# An antibody Fv against the pyocin activator protein PrtN

Target, PrtN from unclassified Planctomycetota (possibly a single domain): MSSNSEVKSIGIIKDLAELPLGAIISEDALAKIFDRHQVSVKRAVERKELPPSVRLFGEPVWTAGTLIAHLEKRLRVAADEQTKLEKRIGELTA

Starting Fv: VH: QVQLVQSGAEVKKPGASVKVSCKASGYTFTEYNIHWVRQAPGQRLEWMGWIRPSNGKTRYSQKFQDRVTITRDTSTTTAYMELSSLRSEDTAVYYCALLGPGNYPDAPNIWGQGTMVTVSS VL: DIVMTQSPDSLAVSLGERATINCKSSQSLSSPGLPNDPLAWYQQKPGQPPNLLIYWASTRASGVPDRFSGSGSGTDFTLTISSLQAEDVAVYYCHQYGSVPSTFGGGTKVEIK

A model of the two together, with the target as the first chain:
Amino acid sequence: MSSNSEVKSIGIIKDLAELPLGAIISEDALAKIFDRHQVSVKRAVERKELPPSVRLFGEPVWTAGTLIAHLEKRLRVAADEQTKLEKRIGELTA
Amino acid sequence: QVQLVQSGAEVKKPGASVKVSCKASGYTFTEYNIHWVRQAPGQRLEWMGWIRPSNGKTRYSQKFQDRVTITRDTSTTTAYMELSSLRSEDTAVYYCALLGPGNYPDAPNIWGQGTMVTVSS
Amino acid sequence: DIVMTQSPDSLAVSLGERATINCKSSQSLSSPGLPNDPLAWYQQKPGQPPNLLIYWASTRASGVPDRFSGSGSGTDFTLTISSLQAEDVAVYYCHQYGSVPSTFGGGTKVEIK
């Protein structure tokens, strides 16, 4: 995850955090939040970058808490990968 | 005030179509899906489908999928439900409603006043 | 389709006494990703649209008196009116909104004994 991608994820987390953790987020509502940060929900679904949804009236929905937890996990994984890369580069230049 | 105001009662013959309107006011029209639910006299409520006003996407109950068309006009903040090939069993009160998951607040409990559609020969 | 079965079909209760209405779904409504089960209770009086009482199985809608409570999970749900009032005479419906089509129970008519 690039630095620009991390900034976008942090912005999305901040928007979601203004809601109760149990708040129900429709696919349409999630798309509006993602659009503010120049992120495509459709692309995220295709890339399996969203947690599993549940269905209400046949619509995929998430809770704000589930979305926040997933995005925070993805940021932590990206941070770990960056640390591993920096360590490998340091070993090659030593 | 959030309101859903429906068109007036209709009397139809079998085989005809009916189109019921649902004028929304007092909120941002694209914020919530609009559902259609009917109730035959003395019977339970029956969900027919919904429309997402922001893009016109619909979802229908399989029972009605071949005969129902739900549309909207964002310039007039109005949703429409058209039911074709009417039968006497379609005699019912038809409601539009704001149901199901909402963004903020949770799904509002707002129903139109209902439209009686009578199908008789 | 998920079939919603209500019992009893009708119920006569003295003023101030407890009314209990049961609703059973043909399949579990529970989902790990939801805050609670997607089950609502509606009150309907003659000539009026339904009025929401309870959603998420046990959450009271805004403006609904404390005497109305919902309980249950999975396939078995209950609406309780702790002290029946004259204005509670109505038909009550349970409603599942997890699966398409969303479905309603057959209704329970509540009357004063």

Heavy and light chain residues carry the prefixes H: and L:, and target residues carry none. Numbering is sequential along each chain. All structures and changes in binding came from computation, not experiment.

The site centered on the target's F57 and G58, a loop flanked by strand residues V54, L56 and E59. In the starting model, H:H35, H:W47, H:L99, L:H95, L:Y97, L:V100 and L:S102 surrounded the F57 ring, while H:W50 and L:Y97 hydrogen bonded to its backbone. H:R52 formed a salt bridge with E59. CDR-L1 and CDR-L2 covered V54, L56 and I24, and CDR-H3 reached L19 and S26.

Each round was built on, and compared with, the best design so far, called the template.

## Round 1: H:N103I/L:S102F

H:N103I/L:S102F was predicted to impair binding. H:N103 in CDR-H3 had hydrogen bonded to S26, which an isoleucine side chain cannot do. L:S102 in CDR-L3 had lain against F57, where phenylalanine may have been too bulky. The variant could not be placed reliably, so both explanations remained inferences.

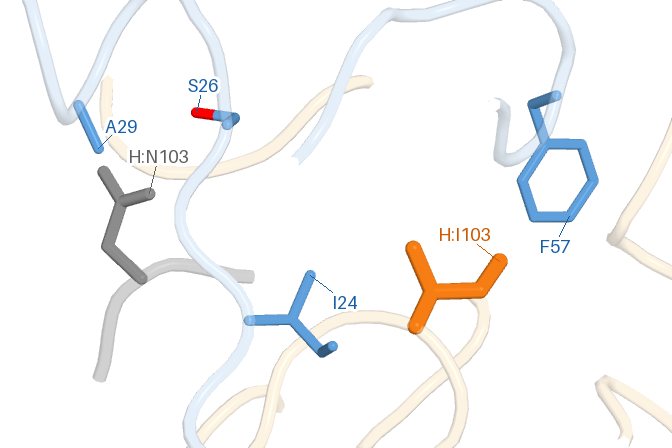
H:N103I laid onto the template's pose near I24, S26, A29 and F57, with the old side chain gray, the new one orange and target residues blue. Dashes in these pictures mark polar contacts in a single prediction; the description keeps to bonds found in a majority of the models.

## Round 2: H:T30S/H:G100I/L:G98A

Predicted binding was essentially unchanged by H:T30S/H:G100I/L:G98A. H:30 in CDR-H1 stayed clear of the target, and the new H:I100 in CDR-H3 only grazed F57. L:G98 had skimmed R55 through G58, whereas alanine brushed just R55 and L56. The added carbon apparently found little to grip, and the template was kept.

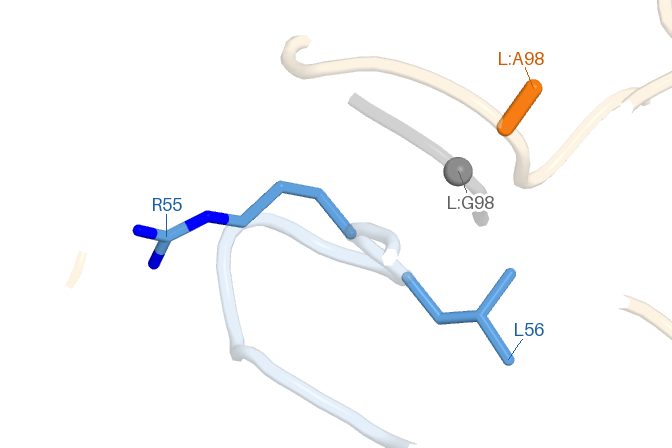
L:G98A beside R55 and L56.

## Round 3: H:N103D/L:G98A

H:N103D/L:G98A was a poorer predicted binder. No dependable model of the complex emerged. Since L:G98A had been tolerated in round 2, suspicion fell on the aspartate. It put a negative charge on the side chain that had bonded to S26, perhaps too near the acidic E27 and D28.

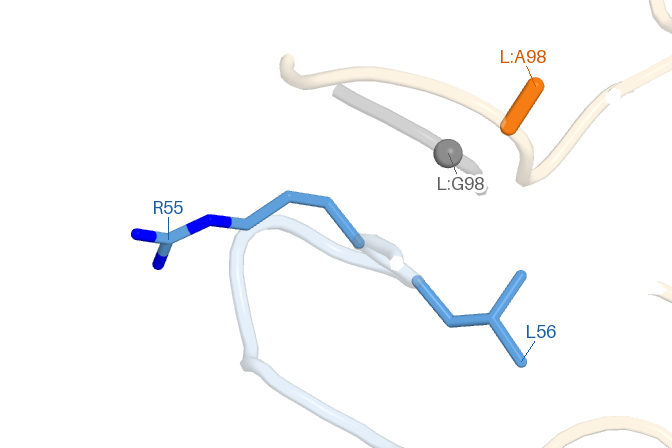
L:G98A with R55 and L56.

## Round 4: H:N103K/H:D106N/L:V100I

H:N103K/H:D106N/L:V100I was computed to be neutral and was not carried forward. H:K103 gave up the S26 hydrogen bond and only brushed I24, suggesting that this bond was dispensable. H:106 had no lasting contact before or after. In CDR-L3, L:I100 kept valine's contact with F57 and also reached G58.

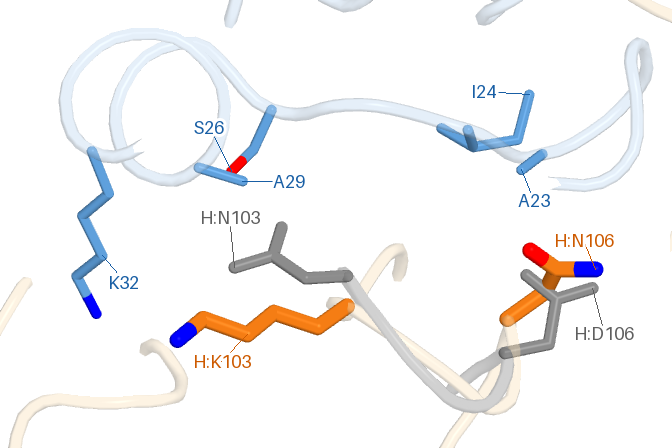
H:N103K/H:D106N near A23, I24, S26, A29 and K32.

## Round 5: H:Y104E/L:Y97E

H:Y104E/L:Y97E gave a predicted loss. H:Y104 in CDR-H3 had rested on L19, and L:Y97 in CDR-L3 on L56 and F57. The variant's position on the target was uncertain, but glutamate is a poor partner for such nonpolar surfaces, since burying its charge costs hydration.

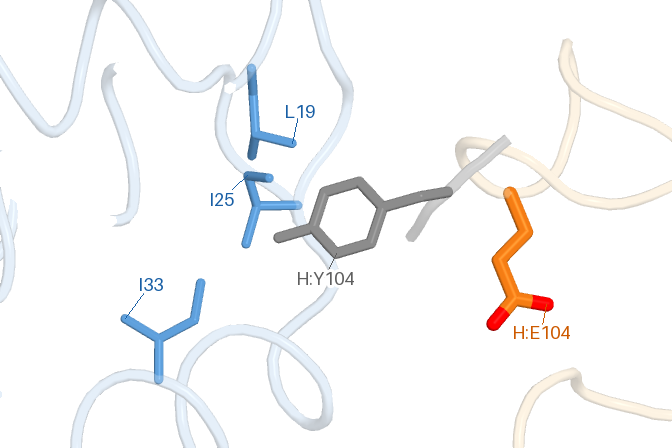
H:Y104E laid onto the template's pose by L19, I25 and I33.

## Round 6: H:W50F/H:P101Y

H:W50F/H:P101Y was predicted to bind more tightly and became the template. In CDR-H3, proline had hardly reached L56, whereas H:Y101 lay against both L56 and F57. In CDR-H2, H:F50 lost tryptophan's hydrogen bond to the F57 backbone and its contact with E59, but H:R59 moved its own bond from the G58 backbone to that of F57.

H:G102 also gained a backbone hydrogen bond with I24, and L:L34 reached P52, while L:P35 left I24 and L:W56 left L56. The new aromatic packing plausibly outweighed the losses, though neither replacement was tested alone.

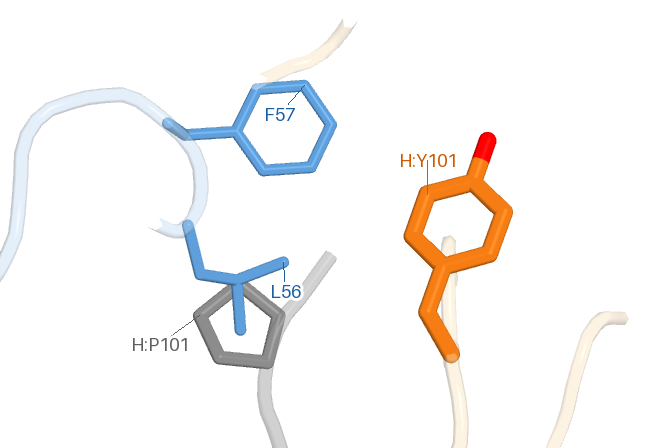
H:P101Y against L56 and F57, with the old binder laid onto the new pose.

## Round 7: L:S31F/L:L34I/L:Y97D

A large predicted loss followed L:S31F/L:L34I/L:Y97D. In CDR-L1, L:S31 had grazed S53 and V54, and L:L34 had covered P52 through V54. Added bulk and altered branching may have spoiled that fit, although the complex was too uncertain to tell. As in round 5, an acid also replaced the L:Y97 ring beside L56 and F57.

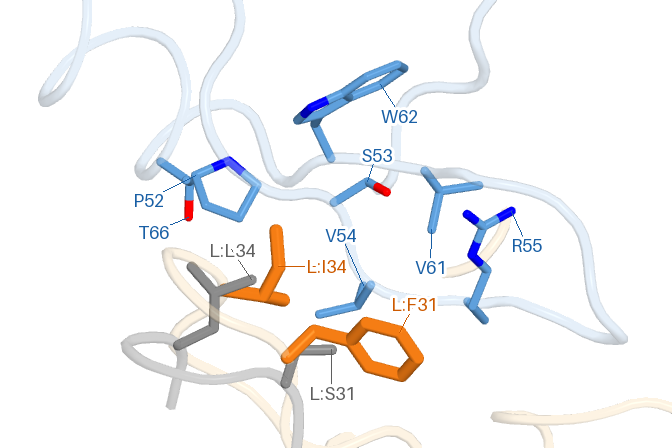
L:S31F/L:L34I laid onto the template's pose near P52, S53, V54 and R55.

## Round 8: H:Y101P/L:V100T

H:Y101P/L:V100T was computed to be unfavorable. The restored proline lost F57 and only skimmed L56, while the more polar L:T100 met G58 instead of F57. The Fv settled differently, losing the bond between H:G102 and I24, and H:R59 returned to G58, close to the positively charged R55. Both replacements withdrew nonpolar contact from F57, a likely cause.

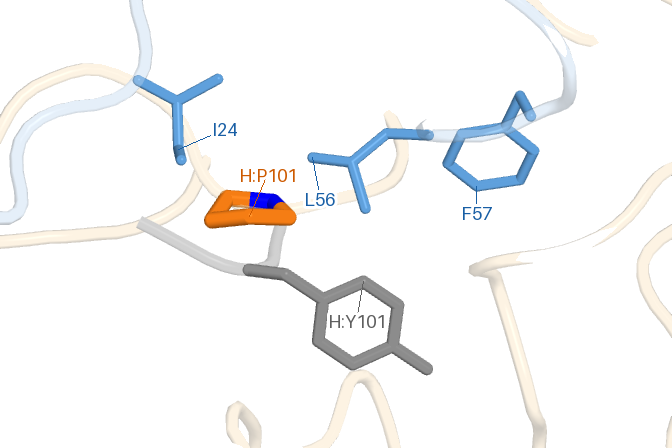
H:Y101P near I24, L56 and F57.

## Round 9: H:N103Y/L:S31N/L:G98S

H:N103Y/L:S31N/L:G98S produced a predicted gain and became the template. H:N103 had by then only brushed I24 and L56, but tyrosine spread across I24, S26, L56 and V61, a largely nonpolar patch suited to a ring. L:N31 sat more firmly on V54. L:S98 kept glycine's backbone hydrogen bond with G58 and added one with F57.

Elsewhere, H:F50 reached E59 and H:R52 reached D28, while L:L34 left P52 and S53, and H:R59 lost its F57 bond and approached R55. Any of the three replacements could have contributed to the gain.

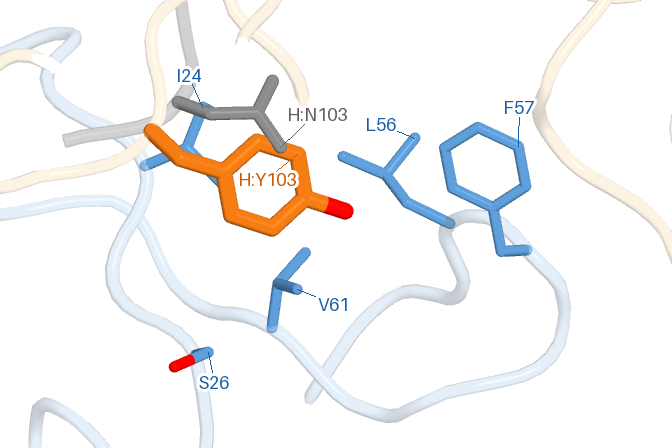
H:N103Y among I24, S26, L56, F57 and V61.

## Round 10: L:Y97A/L:S98W

With L:Y97A/L:S98W, the Fv was predicted to bind more weakly. L:A97 still touched L56 and F57 and kept its backbone bond, though with a much smaller side chain. L:W98 lost serine's backbone bonds to F57 and G58 and merely grazed R55, suggesting that this turn suited a small residue. CDR-H3 loosened too, with H:Y101 leaving F57 and both H:G102 and H:Y103 leaving I24.

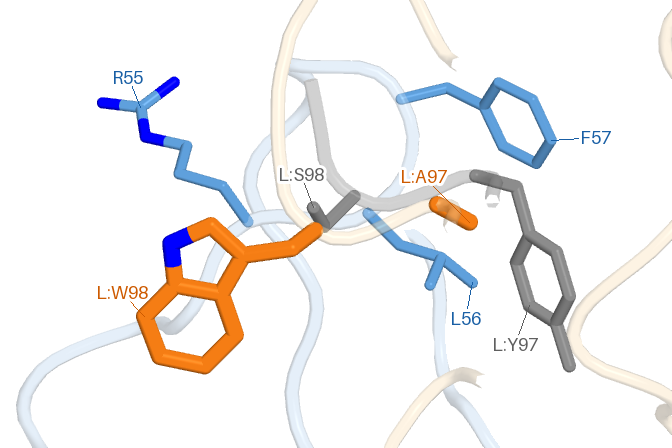
L:Y97A/L:S98W beside R55, L56 and F57.

## Round 11: H:L99I/H:Y104R

H:L99I/H:Y104R was predicted to impair binding. H:I99 in CDR-H3 preserved leucine's contact with F57. H:Y104 had covered L19, I25 and I33 and made a backbone bond with I24, and arginine retained none of this. H:Y103 also lost L56. As in round 5, a charged H:104 seemed ill suited to this hydrophobic patch.

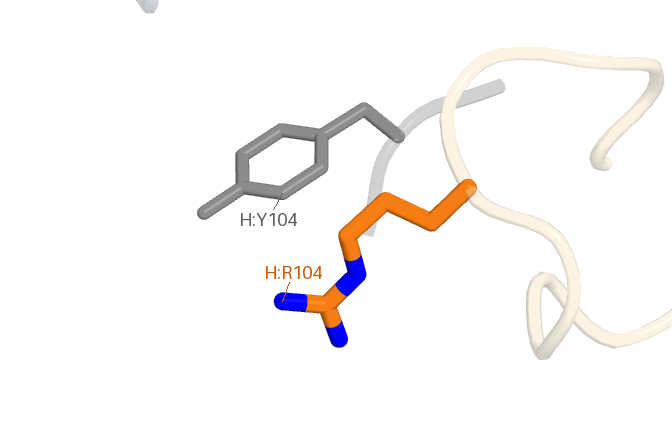
H:Y104R, with the old binder laid onto the new pose and no target residue near enough to draw.

## Round 12: H:F50K/L:P35S

H:F50K/L:P35S was a poorer predicted binder. H:F50 had lain against F57 and E59. Lysine still touched F57, bonded to its backbone and formed a salt bridge with E59. In CDR-L1, however, serine lost proline's hold on G22 and I24, and the bonds from H:R59 to G58 and from H:G102 to I24 disappeared. The new polar contacts apparently did not repay these losses.

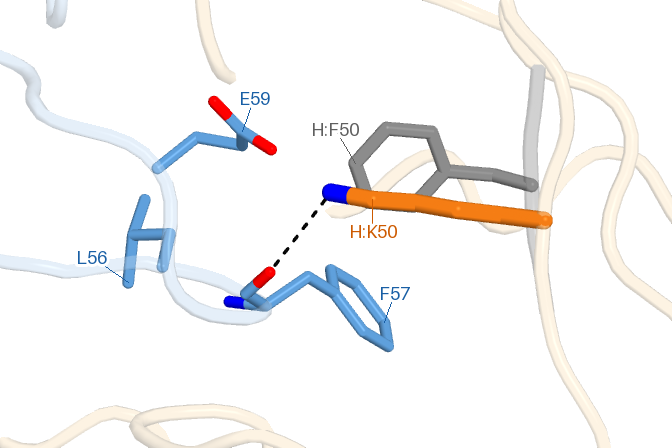
H:F50K near L56, F57 and E59.

## Round 13: H:P108I/L:V100I

H:P108I/L:V100I was computed to be favorable and became the template. H:108 in CDR-H3 stayed off the target, and L:I100 met F57 as valine had. H:R52 gained a salt bridge with E27, H:R59 moved clear of R55, and L:P38 left L56. The replaced residues' own contacts did not explain the gain. Because L:V100I had been part of a neutral set in round 4, an indirect effect of H:P108I on loop shape was possible.

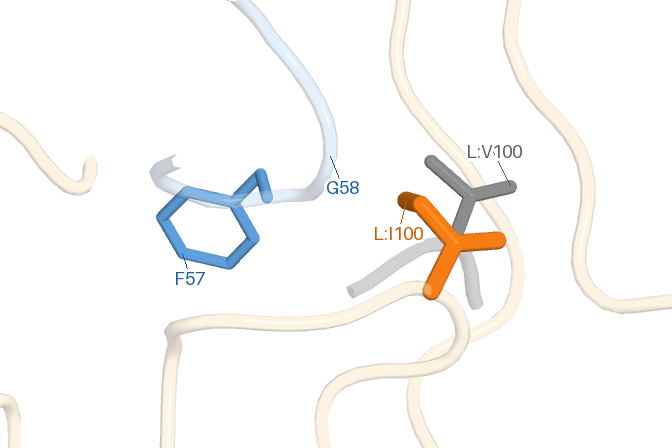
L:V100I beside F57 and G58.

## Round 14: H:F50W/H:Y101P

H:F50W/H:Y101P was predicted to bind far more weakly. It reversed round 6. H:W50 regained its bond to the F57 backbone and still touched E59, but it lacked phenylalanine's packing against F57. H:P101 lost F57 altogether, and H:R59 lost a salt bridge with E59. Enclosing F57 seemed to matter more than the restored hydrogen bond.

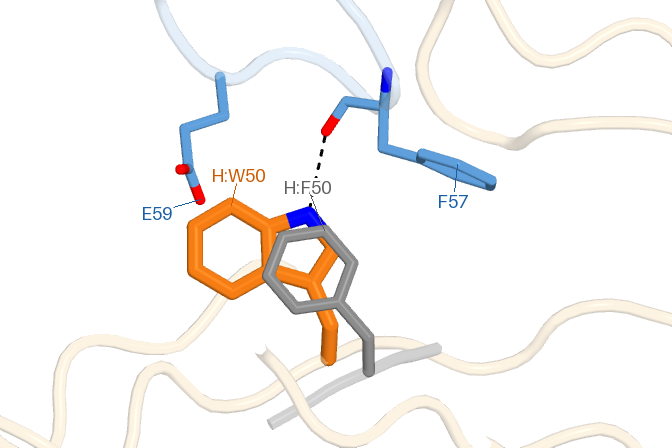
H:F50W next to F57 and E59.

## Round 15: H:R59G/H:Y103G

H:R59G/H:Y103G made little difference to predicted binding, and the template stayed. Glycine at H:59 in CDR-H2 gave up the G58 bond and the E59 salt bridge. H:G103 only skimmed A23 and I24, where tyrosine had covered I24 and L56. H:F50 left F57, H:G102 left I24, H:Y104 left I25, and H:K57 came near the similarly charged R55.

New hydrogen bonds from H:N33 to E59 and from H:Y104 to R36 may have compensated. Neither removed side chain appeared essential.

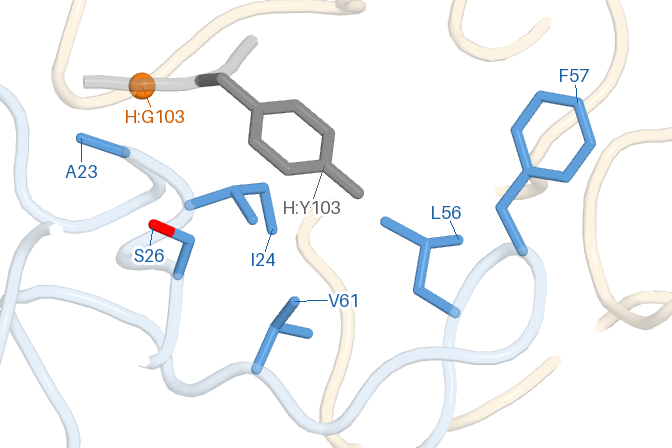
H:Y103G near A23, I24, S26 and L56.

## Round 16: H:S54D/L:Y97F

H:S54D/L:Y97F was computed to be strongly unfavorable. H:S54 in CDR-H2 had hydrogen bonded to D28, and aspartate instead set one negative charge beside another. The salt bridges from H:R52 to E27 and from H:K57 to E59 were lost, as was the H:G102 bond with I24. L:F97 kept tyrosine's contacts with L56 and F57, so repulsion at H:54 was the likelier cause, though a role for the missing hydroxyl was not excluded.

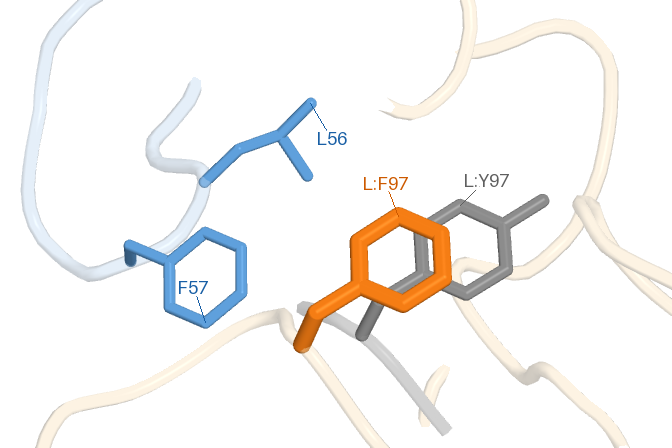
L:Y97F against L56 and F57.

## The final design

The best design came from round 13 and carried H:W50F/H:P101Y/H:N103Y/H:P108I/L:S31N/L:G98S/L:V100I. It was predicted to bind far more tightly than the starting Fv, with moderate confidence in the modelled interface.

Final Fv: VH: QVQLVQSGAEVKKPGASVKVSCKASGYTFTEYNIHWVRQAPGQRLEWMGFIRPSNGKTRYSQKFQDRVTITRDTSTTTAYMELSSLRSEDTAVYYCALLGYGYYPDAINIWGQGTMVTVSS VL: DIVMTQSPDSLAVSLGERATINCKSSQSLSNPGLPNDPLAWYQQKPGQPPNLLIYWASTRASGVPDRFSGSGSGTDFTLTISSLQAEDVAVYYCHQYSSIPSTFGGGTKVEIK

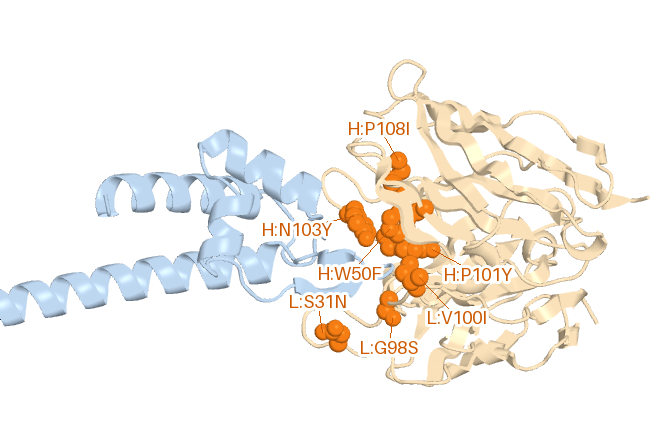
The final complex, with the target pale blue, the binder pale orange and side chains that differ from the start as orange spheres.

## What the target wants from a binder

The predictions favored a close, largely aromatic and aliphatic enclosure of F57, with H:F50, H:Y101, H:L99, L:Y97 and L:I100 joining H:H35, H:W47, L:H95 and L:S102. They also favored a small residue at L:98, whose backbone could bond to F57 and G58.

On the neighboring hydrophobic surface, the favored design placed H:Y104 over L19, I25 and I33, L:P35 and L:W56 on I24, and L:L34 on V54 and L56. H:Y103 fitted there too, but seemed dispensable. The acidic E27, D28 and E59 were best met by basic or hydrogen-bonding CDR-H2 residues, namely H:R52, H:S54 and H:K57.

The predictions argued against acids at H:54 or H:103, charge at H:104 or L:97, proline at H:101, and large rings at L:98 or L:102. Every round combined replacements, so these preferences remained inferences, firmest where the same pattern recurred.